A cysteine in a loop marked this site, with an aspartate right beside it, so that a surface for packing adjoined a negative charge. The target was a SAM-dependent methyltransferase from Agarivorans, or possibly one domain of it, and the binder was a 63-residue minibinder. Every structure and outcome here was computed, and none was measured.

The target sequence: MKTSKRLTAINQRVIKHYQDIWDCCCDHGLLGAELVKRNSASCVHFVDCVPQICQQLEQQLQQHLAYSSSSLTSPWQVHCQDVAQLKLGKNGNQLVIIAGVGGELCIQLLKGILEHNHAVEFELIICPVHYQYELRQFLQSNGFGLINEQLIEENRRHYEILHLSTTANSSIHHVGDTMWDLSKPEHRAYLNKTIAHYRRMGGKTVHPALRAYESLQDHSLLDNS

The starting binder: MSVLDYFTEEEREQLLSQIKKYLKFKDNIPDPNDPENIEELKIFKRDVERMYNRYLIKHEQSQ

Backbone model:
């Protein structure tokens, strides 16, 4: 099975063993299935609210993982429910993964998770496709700290992968910090594309993200001169 | 009575807002054959579907 660069990078962030891993909005479940195979958690939970996705996923997981439905303790479960209503485990390490949704939906899901899991400590891995500026502000304002951030490119598509924790103290920069290596042409291409995007959004007011991304470009010019 | 009548006003506004973002992206896509644009369109569309199903499940469970 060929694994994408994005899924490999997310998999590589899962270093320790968790009591529960929650693979949310998981479509085909490729990420969670790999984590089951690696024994990364006592249980990997696949969560999606679209019934057809959940049905197809259950069938695929039973086939790929060669797992009997008669097992009393399954290392994976499929849940057809709203991710915003998740009840995380109170005993043992919890990891939530939300990959492949837009930042707007991601914020809504995280608001619900925080509301329903007051005082539960957990790690979060996200890979937002858009709305990253607002999502990063939300994370910083809601008690998340940064464990790691990474910018990757695959097939001219760019992904920001954030690994976060409710207990980490490192700040989340509103346009990213440590993920940038502007000596890499693919990072410069992403920065230029992002700046162009916000410039095209020009209307009555300039989006605050534009100046924040432009400051990364100005800093790079000074460092390289 | 449609299913949307069971959604709260806030839920309807959020769903409509997401649909408008999807349509704006779709109508202004610079190169519809670019793999990045194709994938982003799929994600916008799936986000709308997930948001609708979140609200549907919530109100089916309370009925």

The binder's third helix made most of the interface. Its R50 lay against that cysteine, target C49, and formed salt bridges with target D27 and D48. Binder I43 rested on target V101 and V129, binder F44 met target H130, and binder D47 hydrogen-bonded to the backbone of target G102. Each candidate added mutations to the best binder so far, the baseline.

With E36→P + M51→Q + R54→W, what we got was a steep decline in predicted binding. Binder E36 and R54 had formed salt bridges with target K193 and D82, while M51 only grazed the surface. The candidate could not be placed reliably, so lost charges, added bulk and a proline in a helix all remained possible causes. The baseline stood.

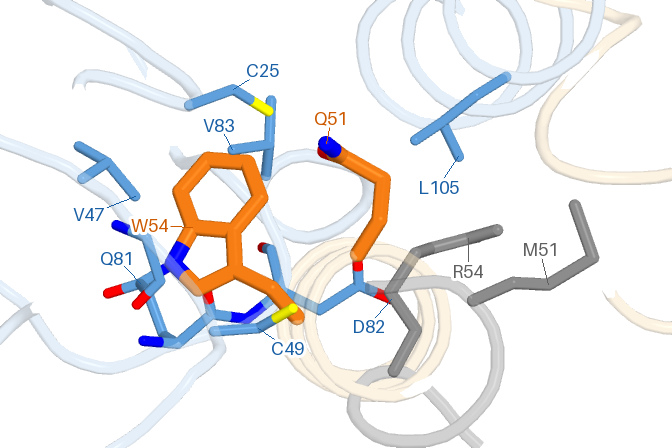
R54→W and M51→Q are laid onto the earlier pose near target C49, D82 and L105, with old side chains gray, new ones orange and target residues blue. In every panel, a dashed line is a polar contact in that particular model; the text counts only contacts that most of the models share.

The flag on Q18→H + E36→S + E49→D was possibly no change in predicted affinity. In the binder's second helix, H18 gained a hydrogen bond to target E104. Binder S36 gave up the bridge to target K193, and the shorter D49 let go of target V50. Gains and losses may have cancelled, and nothing was kept.

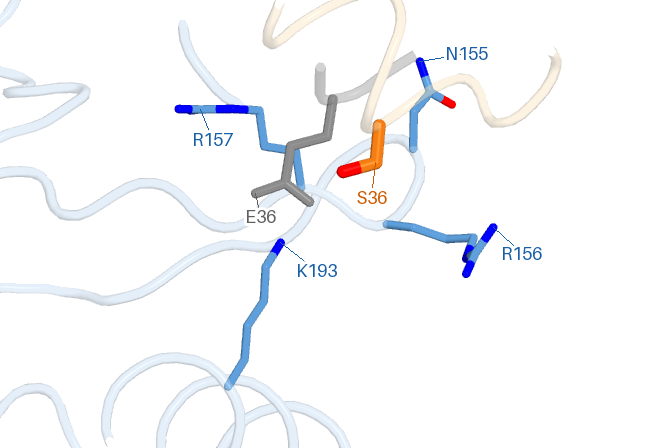
E36→S is shown with target N155, R156, R157 and K193.

When the binder underwent K21→F + R46→V + N53→V, its complex was predicted to form about as readily. Binder F21 traded a salt bridge with target E104 for packing on H130, V46 lost the bridge to target D27, and V53 still lay against target C49. Those bridges seemed replaceable, but the baseline did not change.

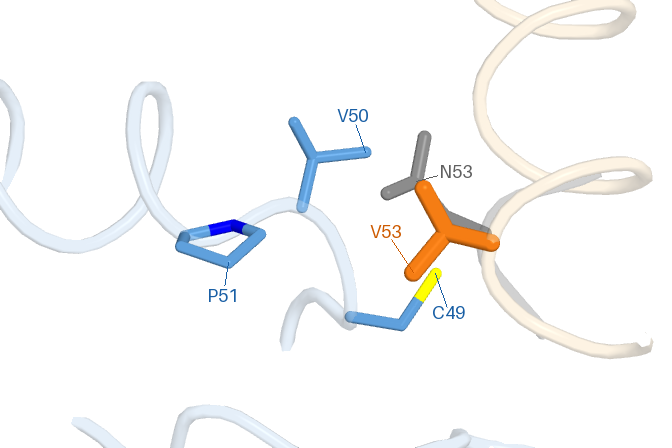
N53→V appears beside target C49, V50 and P51.

The modelled interaction of Q14→H + F44→N + R54→N lost a great deal of strength against the baseline. Binder position 14 stayed peripheral. N44 hardly reached target H130, where the phenyl ring had rested, and N54 touched target C49 and D82 without the old salt bridge. Either loss could have mattered, and the candidate was dropped.

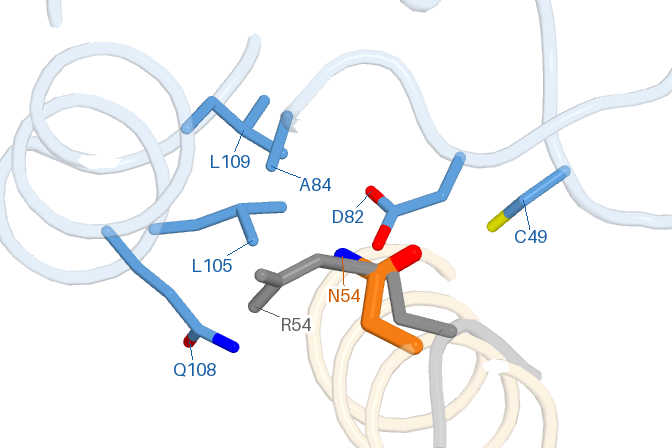
R54→N is drawn among target C49, D82, Q108 and L109.

With E36→W + D47→W + R54→W, binding was expected to be far poorer. No dependable binding arrangement emerged. Binder D47 had sat close against the backbone of target G102, where tryptophan would plausibly be too large and could not accept the same hydrogen bond. The other mutations also removed salt-bridging side chains. We stayed with the starting design.

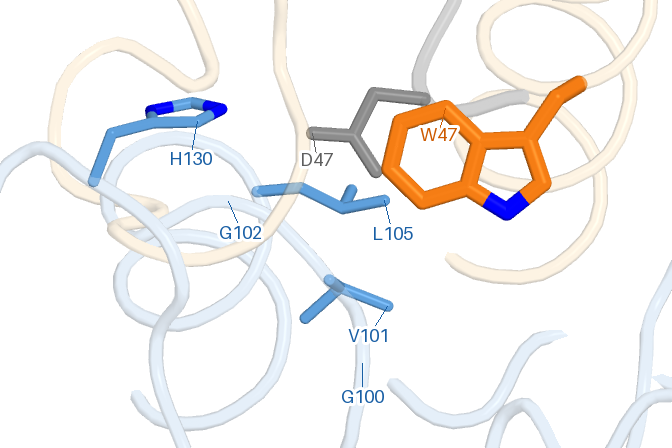
D47→W is laid onto the earlier pose by target V101, G102 and L105.

Introducing E39→D + F44→L + R54→I lowered predicted binding. Binder D39 exchanged packing on target R157 for a hydrogen bond to Y159. Binder L44 lost hold of target H130, and I54 packed against target C49 and D82 with no charge to offer. The contacts could not apportion the blame, and the set was discarded.

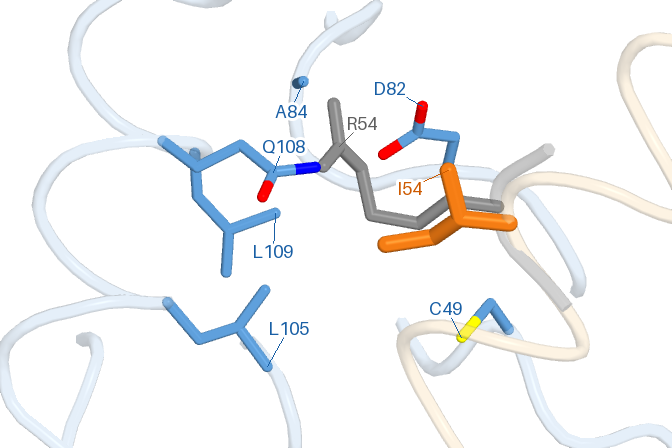
R54→I is shown with target C49, D82, L105 and L109.

From F44→Y + M51→I + N53→Y, what we got was an improvement in predicted binding. Binder Y44 kept a ring on target H130, and I51 only brushed target L105. Where binder N53 had touched just target C49, tyrosine spread across C49, V50 and P51. That broader cover of a nonpolar loop was a plausible cause, though not an isolated one. All three mutations entered the baseline.

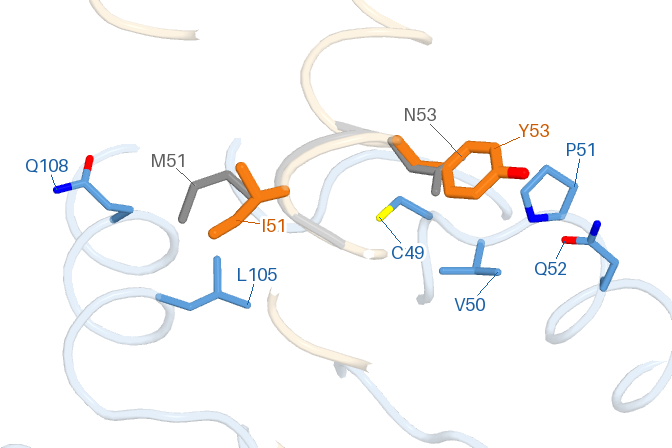
N53→Y and M51→I appear with target C49, V50, P51 and L105.

The flag on Y44→F + R50→E + Y53→E was a possible large loss of predicted affinity. The candidate found no trustworthy position on the target. Phenylalanine had already served at binder position 44, so suspicion fell on the glutamates: one would face the like charges of target D27 and D48, and the other replaced the ring covering the cysteine loop. The baseline held.

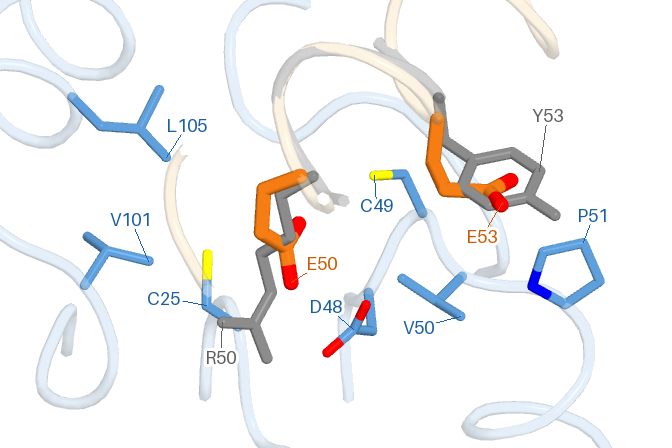
R50→E and Y53→E are drawn with target C25, D48, C49, V50 and P51.

After Q18→K + R50→L + R54→K, the complex was expected to form about as readily. Binder L50 gave up arginine's salt bridges but nestled against target C25, V101 and L105. Binder K54 preserved the bridge to target D82, K18 added one to target E104, and binder R46 switched from target D27 to D48. Nonpolar packing and new charge pairs may have compensated for the arginine. None of this was carried forward.

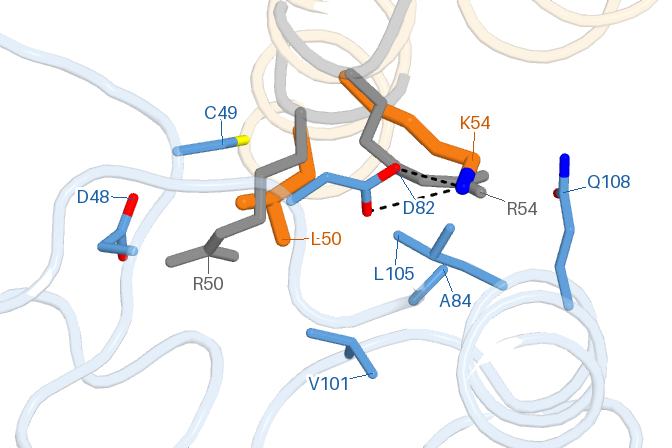
R50→L and R54→K sit among target D48, D82, V101 and L105.

The computed interaction of E36→Y + E40→F + E49→F lost strength against the baseline. Binder E40 had lain on target H130 and paired with R157, whereas F40 packed on target V129 instead. Binder Y36 met target R157 and Y159, and F49 scarcely reached target V50. Rings were apparently a poor exchange for these acids, and they were not kept.

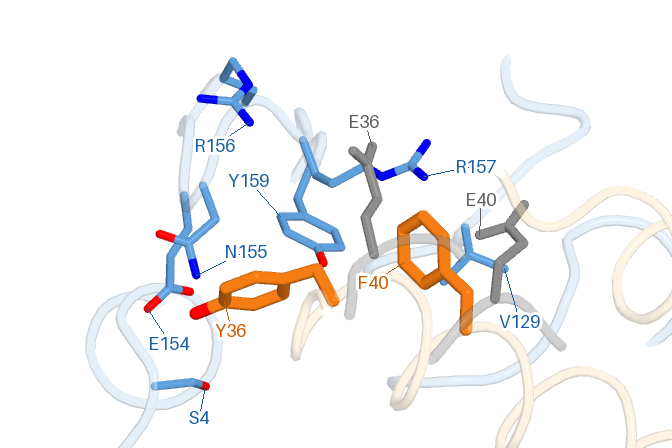
E36→Y and E40→F are shown near target V129, R157 and Y159.

With E40→Q + R46→N + Y53→I, binding was predicted to be poorer. The neutral amides lost the salt bridges to target R157 and D27, respectively. The binder's new isoleucine covered target C49 and V50 but fell short of P51. Both charge pairing and packing had thinned, so either might have been responsible. The baseline remained.

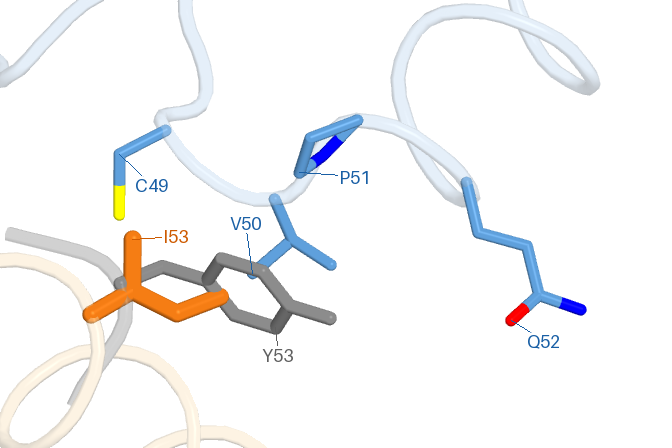
Y53→I appears against target C49, V50, P51 and Q52.

Introducing K21→Y + D47→L + R50→N sharply lowered predicted binding, and left no reliable complex to inspect. The old side chains had engaged target E104, the G102 backbone, and D27 and D48, respectively. A leucine side chain cannot hydrogen-bond, and asparagine at binder position 50 offered neither positive charge nor much nonpolar surface, which may explain the result. The candidate was set aside.

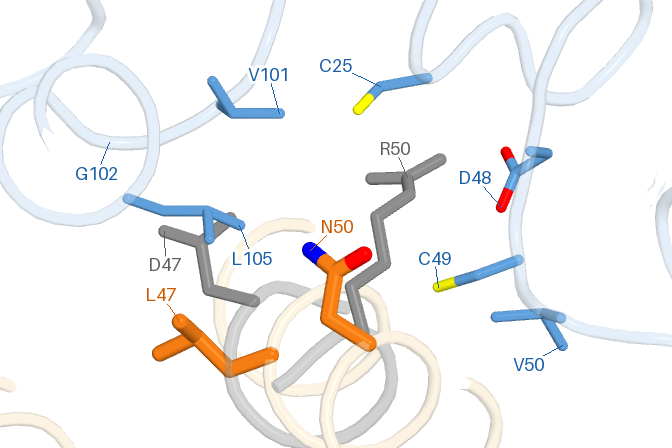
R50→N and D47→L are laid onto the earlier pose near target D48, C49 and G102.

From D34→A + E40→Q + Y44→L, what we got was a decline in predicted binding. D34, in a binder loop, had only skimmed target R156, so alanine had little contact to lose. Binder Q40 reduced the salt bridge with target R157 to a hydrogen bond, and L44 hardly met target H130. Those seemed the likelier costs, and the baseline stood.

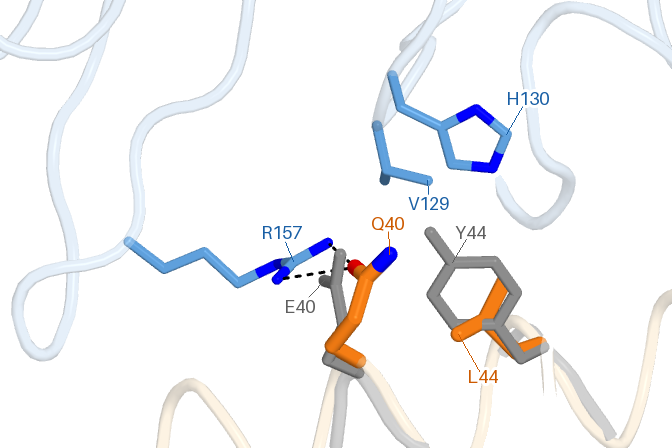
E40→Q and Y44→L are drawn with target V129, H130 and R157.

The flag on K42→H + R46→M + R54→I was a possible gain in predicted affinity. Binder K42 had lacked a steady partner, but H42 hydrogen-bonded to target D27, just as M46 surrendered its salt bridge there. Binder I54 kept packing on target D82 without the charge pair. Elsewhere, binder E39 gained a bridge to target R6, and binder Q14 a hydrogen bond to target Q108. Since R54→I had also appeared in a losing set, its companions probably mattered. This candidate became the baseline.

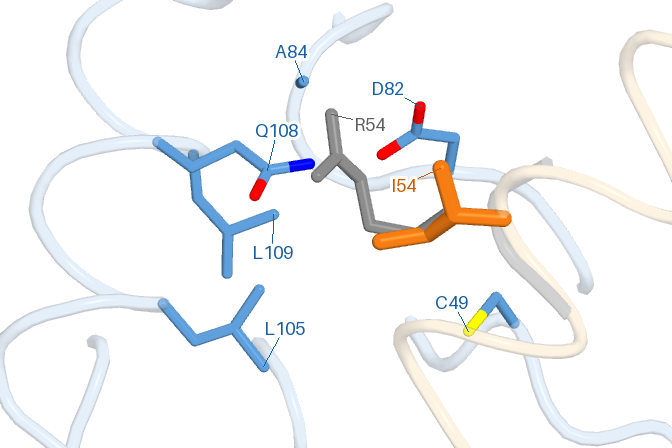
R54→I is shown beside target C49, D82, A84 and Q108.

When the binder underwent E36→Y + Y44→H + D47→G, its complex was predicted to form far less readily. Binder Y36 gained a hydrogen bond to target E154 but lost the backbone-mediated bonds with R157. Binder H44 made only glancing contact with target H130, and G47 abandoned target G102 and L105. Glycine may also have loosened the helix. Nothing was retained.

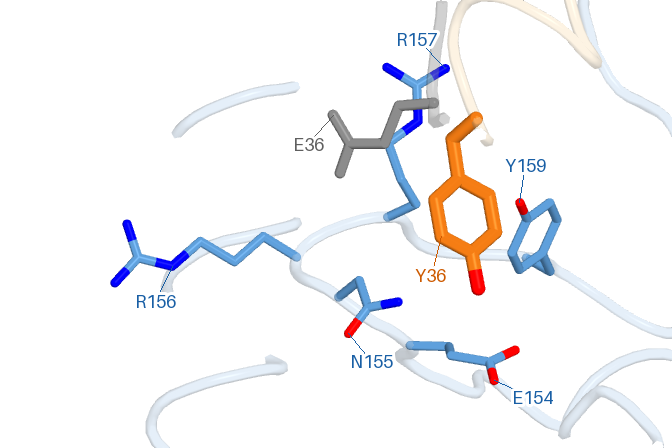
E36→Y appears with target E154, N155, R157 and Y159.

The modelled interaction of E36→D + Y44→A + I51→K lost much of the baseline's strength. Binder D36 paired with target K193 but no longer hydrogen-bonded to R157, and A44 left target H130. Binder K51 gained a hydrogen bond to target Q108 while binder Q14 lost its own. The missing ring was again a reasonable suspect, and the baseline was unchanged.

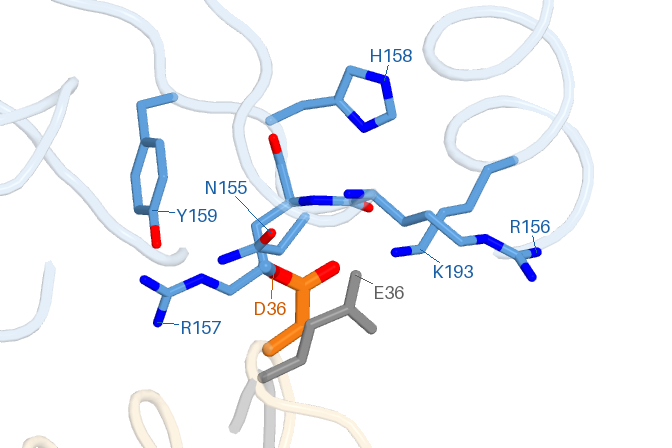
E36→D is drawn with target N155, R157, Y159 and K193.

The best design therefore carried K42→H + F44→Y + R46→M + M51→I + N53→Y + R54→I. It was predicted to bind far better than the start, with a confidently modelled interface.

Its sequence: MSVLDYFTEEEREQLLSQIKKYLKFKDNIPDPNDPENIEELHIYKMDVERIYYIYLIKHEQSQ

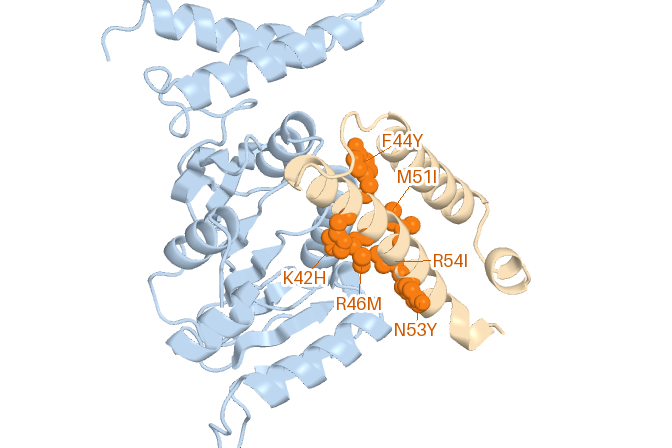
The whole final complex shows the target in pale blue and the binder in pale orange, with side chains that differ from the start as orange spheres.

So what did this target want? Mutations always came in groups, so these lessons were inferences. The predictions favored a helix with phenylalanine or tyrosine at binder position 44 against target H130, and tyrosine at 53 across target C49, V50 and P51. They favored glutamate at binder position 40 for target R157, and aspartate at 47 for the target G102 backbone. Arginine at binder position 50 suited target D27 and D48, although leucine was tolerated alongside other changes. Binder I43 and I57 supplied nonpolar packing but were never varied.

There was more freedom at binder positions 46 and 54, whose arginines could give way to nonpolar side chains in a design where H42 engaged target D27. The predictions argued against small or aliphatic residues, or histidine, at binder position 44, and against removing the acids at 40 or 47. They also disfavored sets that put tryptophan at 54, or glutamate or asparagine at 50, facing the target's aspartates.